The target was a TfoX N-terminal domain-containing protein from Chloroflexota, possibly a single domain of it. Its binding site combined a basic stretch of strand with a neighbouring patch of methionines and aromatic rings.

Target sequence: MIQRTQYRRKAVAKEEASKANRKWRPAPDELVRTFEQALQQLPEATRRKMFGYPCAFAGGHMFTGIHQESMFLRLSDEDRAAFLELDGASRFEPSPGRVMHEYVVVPEAMLGSEEQLDLWFQKAFAYAKSLPPKPPKKRRSKRAR

Starting antibody Fv: VH: QVQLQESGAEVMKPGASVKISCKATGYISTDSETEWMKQRPGGGLEYIGEIYISNGETYYNEKFKGKATFTADTSSNTAYMQLSSLTSEDSAVYYCAREEGETQYWGQGTTLTVSS VL: DIELTQSPATLSVTPGDSVSLSCRASQSVEFFLHWYQQKSHEPPRLLIKYISTLASGIPSRFSGSGSGTDFTLSINSVETEDFGMYFCGQANSESITFGGGTKLEIK

Co-folded model of the target and the binder:
Amino acid sequence: MIQRTQYRRKAVAKEEASKANRKWRPAPDELVRTFEQALQQLPEATRRKMFGYPCAFAGGHMFTGIHQESMFLRLSDEDRAAFLELDGASRFEPSPGRVMHEYVVVPEAMLGSEEQLDLWFQKAFAYAKSLPPKPPKKRRSKRAR
Amino acid sequence: QVQLQESGAEVMKPGASVKISCKATGYISTDSETEWMKQRPGGGLEYIGEIYISNGETYYNEKFKGKATFTADTSSNTAYMQLSSLTSEDSAVYYCAREEGETQYWGQGTTLTVSS
Amino acid sequence: DIELTQSPATLSVTPGDSVSLSCRASQSVEFFLHWYQQKSHEPPRLLIKYISTLASGIPSRFSGSGSGTDFTLSINSVETEDFGMYFCGQANSESITFGGGTKLEIK
């Protein structure tokens, strides 16, 4: 098994080096569709793309988005504490050592539950709305005309 | 090959209005925002705002509300920015930018000169 | 608005030197901090996104680091094509803001 062991060690080293380089990768199509579907309940949210990754704002504050294969939410301290007790939940760490204090990653199991995802999107939206507004809310068409 | 083509340079008098266009050619989706930036001579970049071409949704930096107005034509994949009540402070190069996948494309810039 | 302060305003260097450019935010921008390069008479181009991720086609001599409010763009062994303006920009808020820029010029 010496040859398989050497191959595995070499493969692991390559994967670790690739992660350290933090290469951009397109978000999975199904993750994007799930994100867009969850945002349908929040028509006041402003949708954007940031270098190919969708995200959303409320009251001038980002509250959700996708980065690579992860969907993240910005939550209040109380909601974040509750969220992190869920199986598979984690803090958002988009690159090694960069923990995003107020953000969590949606666990894989929740992506299959429209009800749970809708609940937590509502909580993230409410938190963003509770923060001091930076710009005024957009008014569709009033300023575009 | 994706390109953003802006309308040509403009020389305008104070008080006038001008409309700058930004047309995407090549393969680029209409489901991304067209962002607008201002750059005065020797100065940094200022974000004016953006428009989502497919549905006309807009966002304006507070500094430019009442100055800039965005519109779009989905069928020609073109975004427009109108600047009203021009003053010498509006003399600048104006850029549009869009994204396709991870790639960000910028127009060549539209030079606006407002002179009395 | 989130203010971005870049320093120094100008760096005069010889090709082959290694340099670091600073960007400081008035409040946390998380990892939504990006770097742009602008050569004379050209539009800006995206150089680095999300603090440290090189944009497509950008040489590996460029790197980004930092967190929260303090960010650094590093150029290892400056080449003649690297001279120009460098801007940081943040997208943690809906109203994107840019730093005032650092001019990298030949000594």

All structures and binding outcomes described here were predicted by a model, not measured. Numbering is sequential along each chain. Binder residues are marked heavy or light, and unmarked residues belong to the target.

## Round 1: light F32E

Light F32, in CDR-L1, rested against M50, M62 and F72. With light F32E, the predicted association seemed to deteriorate, and the starting design remained the running best. The variant could not be placed reliably, but burying a charge among these nonpolar side chains was probably costly.

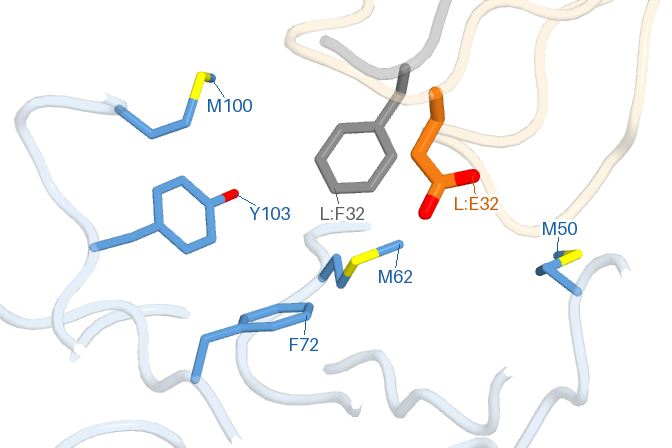
Light F32E is shown near M50, M62 and F72, with the old side chain gray, the new one orange and target residues blue. Here and below, any dashes link polar atoms that lie close in one sampled model; the text counts only contacts that most of the models share.

## Round 2: light H34E + light I96N

Light H34 (CDR-L1) leaned on F51, while light I96 (CDR-L3) only grazed R48. When both swaps were introduced, predicted binding declined, and they were dropped. No dependable pose emerged, though a carboxylate may have been a poor neighbour for the F51 ring.

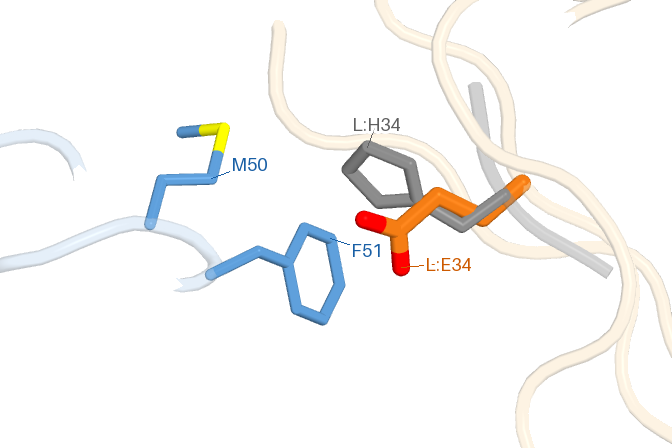
Light H34E is shown beside M50 and F51, with the variant laid onto the earlier design's pose.

## Round 3: heavy Q104S

Heavy Q104, in CDR-H3, made only glancing contact with F51. Tighter binding was computed for the serine variant, which became the running best. The serine had no lasting target contact, the binder shifted, and heavy E99 lost its hydrogen bond to the G52 backbone. These contacts did not explain the gain.

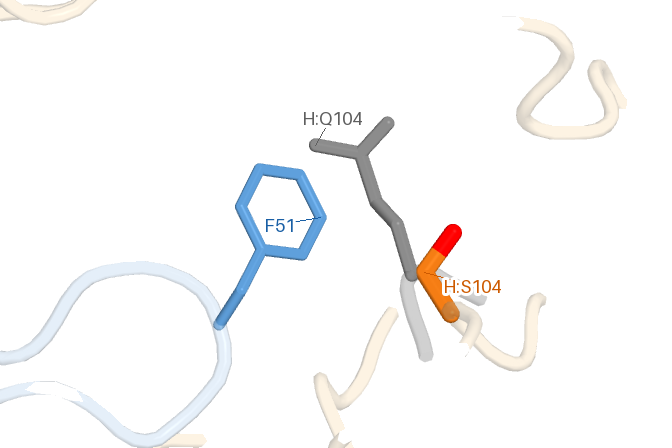
Heavy Q104S is shown with target F51.

## Round 4: heavy D31Y

In the running best, heavy D31 (CDR-H1) just brushed K49. With heavy D31Y, the modelled association seemed to deteriorate sharply, and the swap was discarded.

The tyrosine lay against V32, R33 and E36, and its backbone hydrogen-bonded to K49. The binder moved, gaining some contacts but separating light F31 from H67, light F32 from M50 and light L46 from F51. Accommodating the ring may have pulled it off the hydrophobic patch.

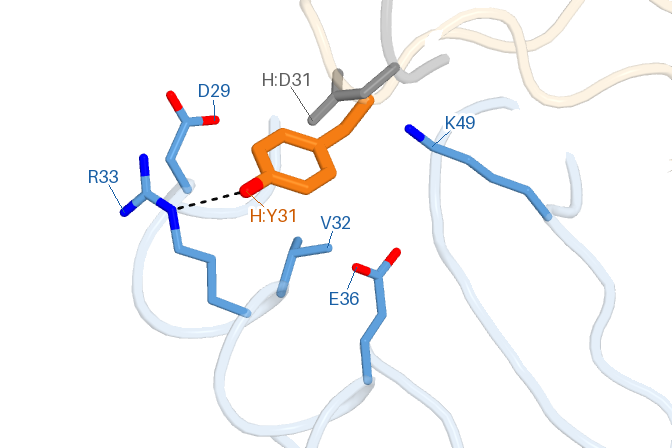
Heavy D31Y is shown near V32, R33, E36 and K49, with the old binder laid onto the new pose.

## Round 5: light E30D + light E94Y

Light E30 (CDR-L1) touched M100 and Y103. Light E94 (CDR-L3) lay against T46, F57 and G60, hydrogen-bonding to T46 and, through its backbone, R48. When the pair entered the running best, predicted binding improved, and both swaps were kept.

In a shifted pose, the shorter aspartate hydrogen-bonded to Y103. The tyrosine contacted T46, R48 and F57 and bonded to the R47 backbone, while its own backbone paired with G60. Either swap could have helped by giving hydrogen bonds better geometry.

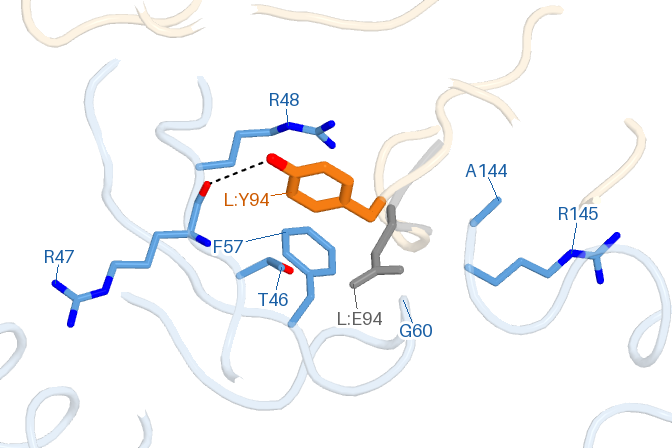
Light E94Y is shown with T46, R47, R48, F57 and G60.

## Round 6: heavy Y52G + light H34E

Heavy Y52 (CDR-H2) hydrogen-bonded to the R47 backbone, and light H34 now touched both M50 and F51. Much weaker binding was computed for this pair, so it was set aside. The pose was uncertain. Glycine removed a bonding side chain and glutamate brought charge to a nonpolar spot, so either may have hurt.

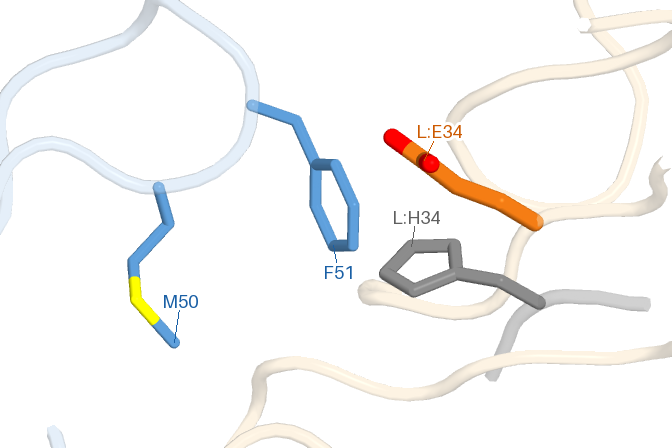
Light H34E is shown next to M50 and F51.

## Round 7: light F32L + light I96V

Light F32 sat against M50, M62 and F72, and light I96 against R48. With these swaps, the predicted association seemed to deteriorate greatly, and neither was retained.

Leucine reached M50, F57 and M62 but missed F72, and valine let go of R48. As the binder shifted, heavy Y47 and heavy E50 also lost their bonds to R48. Both swaps preserved hydrophobicity, suggesting that size and shape mattered too.

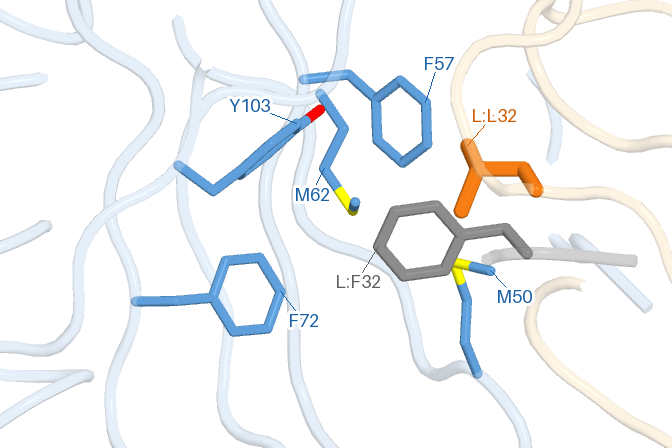
Light F32L is shown among M50, F57, M62 and F72.

## Round 8: light Q27R + light F32Q

Light Q27 (CDR-L1) had no stable partner, whereas light F32 held its three hydrophobic neighbours. When both swaps were introduced, predicted binding declined steeply, leaving the running best unchanged.

Arginine scarcely reached K134, and glutamine kept only M62. The pose moved, breaking CDR-H3 hydrogen bonds to the F51 and G52 backbones. Losing the ring was the likelier cause, although this round did not isolate it.

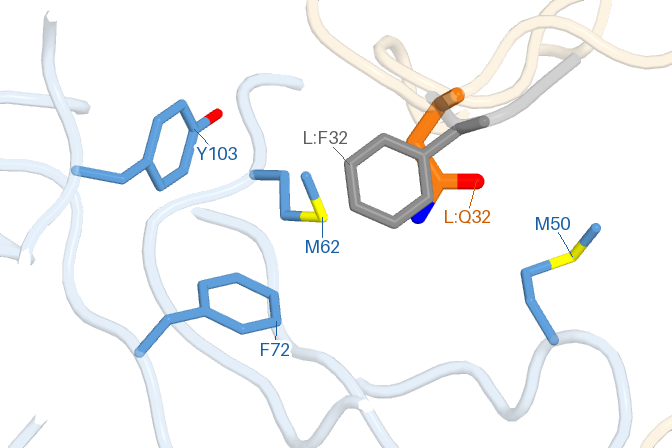
Light F32Q is shown with M50, M62, F72 and Y103.

## Round 9: heavy E102F + light Y94P

Heavy E102 (CDR-H3) rested on W24, and light Y94 hydrogen-bonded to R47, R48 and G60. Far weaker binding was computed for the pair, which was dropped. No trustworthy pose was found. Proline lacks a backbone NH and restricts loop shape, so it may have disrupted those bonds, but the phenylalanine could also have contributed.

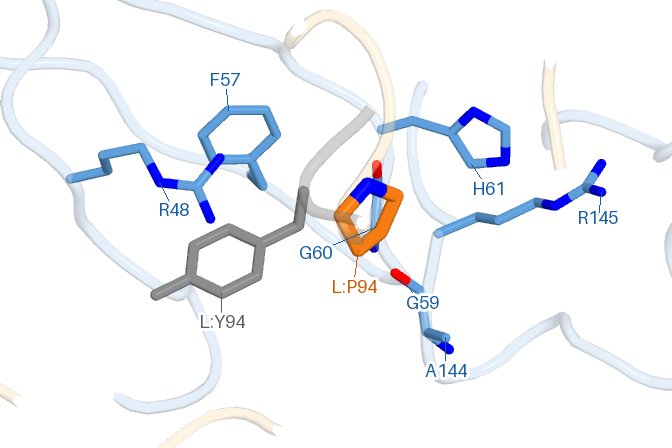
Light Y94P is shown near R48, F57 and G60, with the variant laid onto the earlier design's pose.

## Round 10: heavy E99I + light H34F

Heavy E99 (CDR-H3) and light H34 both touched M50 and F51, and the glutamate also hydrogen-bonded to the F51 and G52 backbones. With the two swaps, the modelled association seemed to deteriorate severely, and both were discarded. The binder's placement was unresolved. Neither new side chain could form hydrogen bonds, which may have mattered beside exposed target backbone.

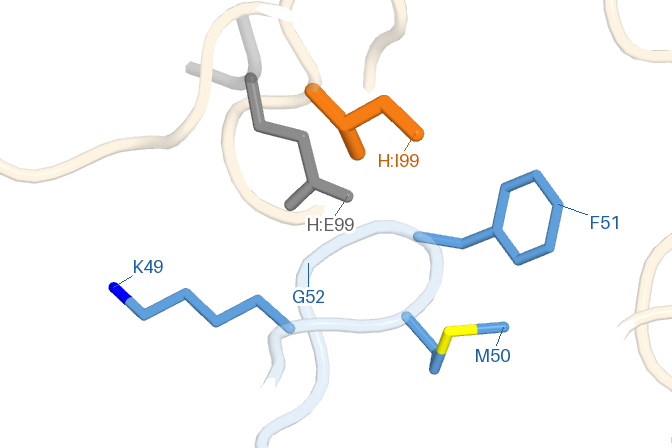
Heavy E99I is shown alongside K49, M50, F51 and G52.

## Round 11: light H34I

Light H34, the neighbour of M50 and F51, was now changed alone. When isoleucine was introduced, predicted binding declined heavily, so histidine stayed. There was no reliable pose to inspect. Since every design replacing this histidine fared worse, its compact, polar ring may have offered something that acidic or purely hydrophobic groups could not.

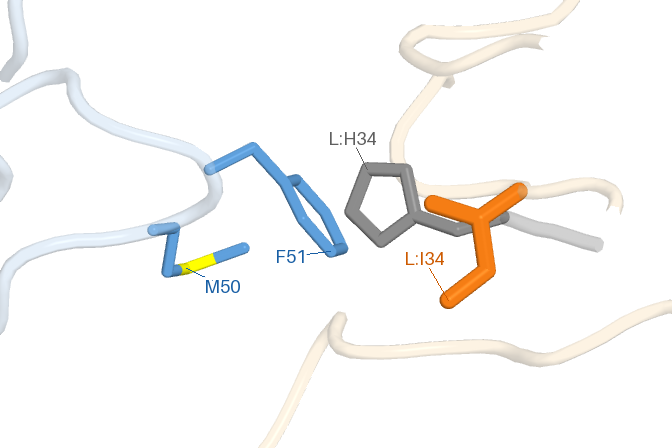
Light H34I is shown with M50 and F51.

## Round 12: light Y94W

Light Y94 lay against T46, R48 and F57. Much weaker binding was computed for tryptophan here, and it was not kept.

The new residue touched F57 and G60 and retained its backbone bond to R48, but lost the hydrogen bonds to R47 and G60 as the pose shifted. Its double ring was perhaps too bulky for that arrangement.

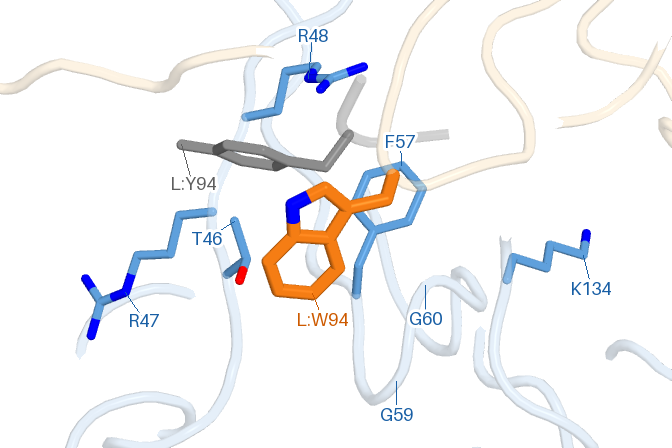
Light Y94W is shown near T46, R47, R48, F57 and G60.

## Round 13: light Y50F + light Y94K

Light Y50 (CDR-L2) contacted M50, F51, Y53 and H67 and hydrogen-bonded to the M50 backbone. Light Y94 still bonded to R47, R48 and G60. With both swaps, the predicted association seemed to improve, giving a new running best.

Phenylalanine kept the same neighbours without the hydrogen bond. Lysine preserved the bonds at light 94 despite sitting near the like-charged R48, and heavy E33 gained a salt bridge to that arginine. Nearby acids may have offset the repulsion, though neither swap could be credited alone.

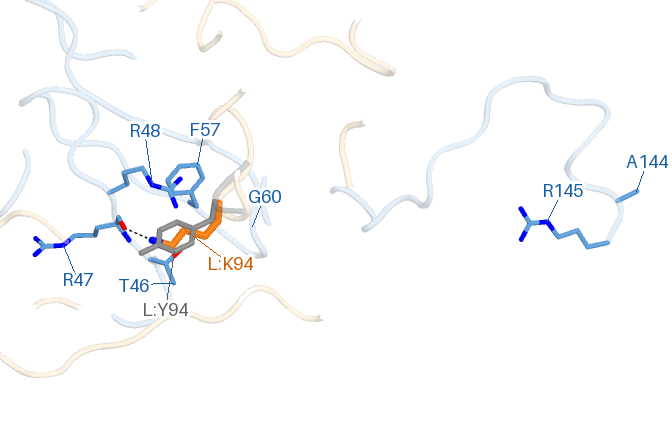
Light Y94K is shown beside T46, R47, R48, F57 and G60.

## Round 14: heavy E33Q + light F32D

Heavy E33 (CDR-H1) paired with R48 and hydrogen-bonded to the K49 backbone, while light F32 still touched M50, M62 and F72. When these swaps were introduced, predicted binding declined, and the running best stood.

Glutamine kept the K49 bond but lost the salt bridge, and heavy E35 also lost its bridge to R48. Aspartate touched only M50. Poorer charge pairing and poorer packing were both plausible causes.

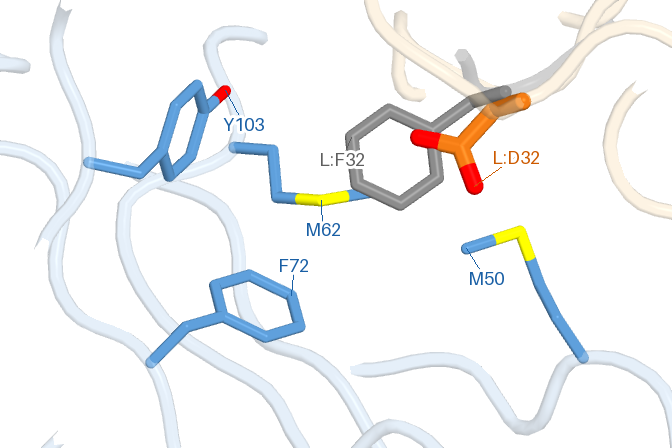
Light F32D is shown with M50, M62, F72 and Y103.

## Round 15: heavy Y52W + light S52D

Heavy Y52 hydrogen-bonded to the R47 backbone, and light S52 (CDR-L2) only skimmed R98. Tighter binding was computed for the pair, and both were carried forward.

Tryptophan lay along R47, R48 and K49, while aspartate touched R22 and formed a salt bridge with R98. Heavy D31 also gained a bridge to R47. Broader packing, added charge pairing or both probably helped.

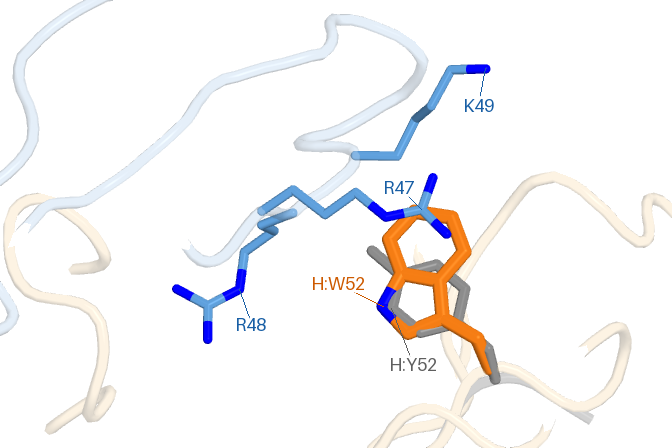
Heavy Y52W is shown with R47, R48 and K49.

## What the predictions favored

The overall best design carried heavy Y52W + heavy Q104S + light E30D + light Y50F + light S52D + light E94K, and was predicted to bind far better than the start.

Final design: VH: QVQLQESGAEVMKPGASVKISCKATGYISTDSETEWMKQRPGGGLEYIGEIWISNGETYYNEKFKGKATFTADTSSNTAYMQLSSLTSEDSAVYYCAREEGETSYWGQGTTLTVSS VL: DIELTQSPATLSVTPGDSVSLSCRASQSVDFFLHWYQQKSHEPPRLLIKFIDTLASGIPSRFSGSGSGTDFTLSINSVETEDFGMYFCGQANSKSITFGGGTKLEIK

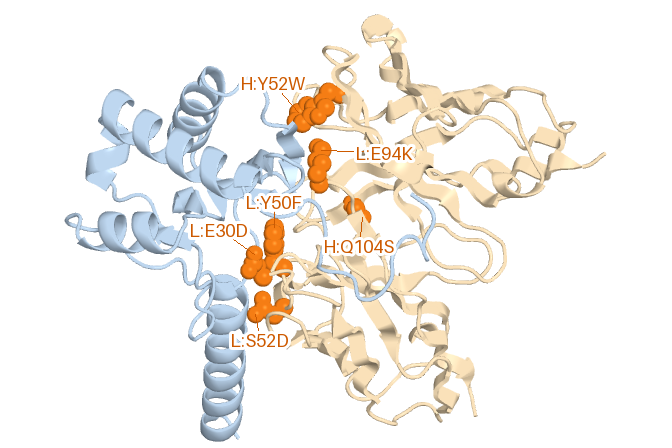
The whole final complex is shown with the target pale blue, the binder pale orange and side chains that differ from the start as orange spheres.

Over the hydrophobic patch around M50 and F51, the predictions favored rings: phenylalanine at light 32, histidine at light 34 and an aromatic at light 50. Along R47 to K49, they favored acids, notably heavy E33, heavy E35 and heavy E50 around R48, with a broad ring at heavy 52. Light 94 suited tyrosine or lysine, which preserved its backbone bonds, while aspartates at light 30 and light 52 met Y103 and R98. Many of these preferences rested on paired swaps or modelled contacts alone.

The predictions argued against smaller or charged residues at light 32, replacing light H34, tryptophan or proline at light 94, and tyrosine at heavy 31.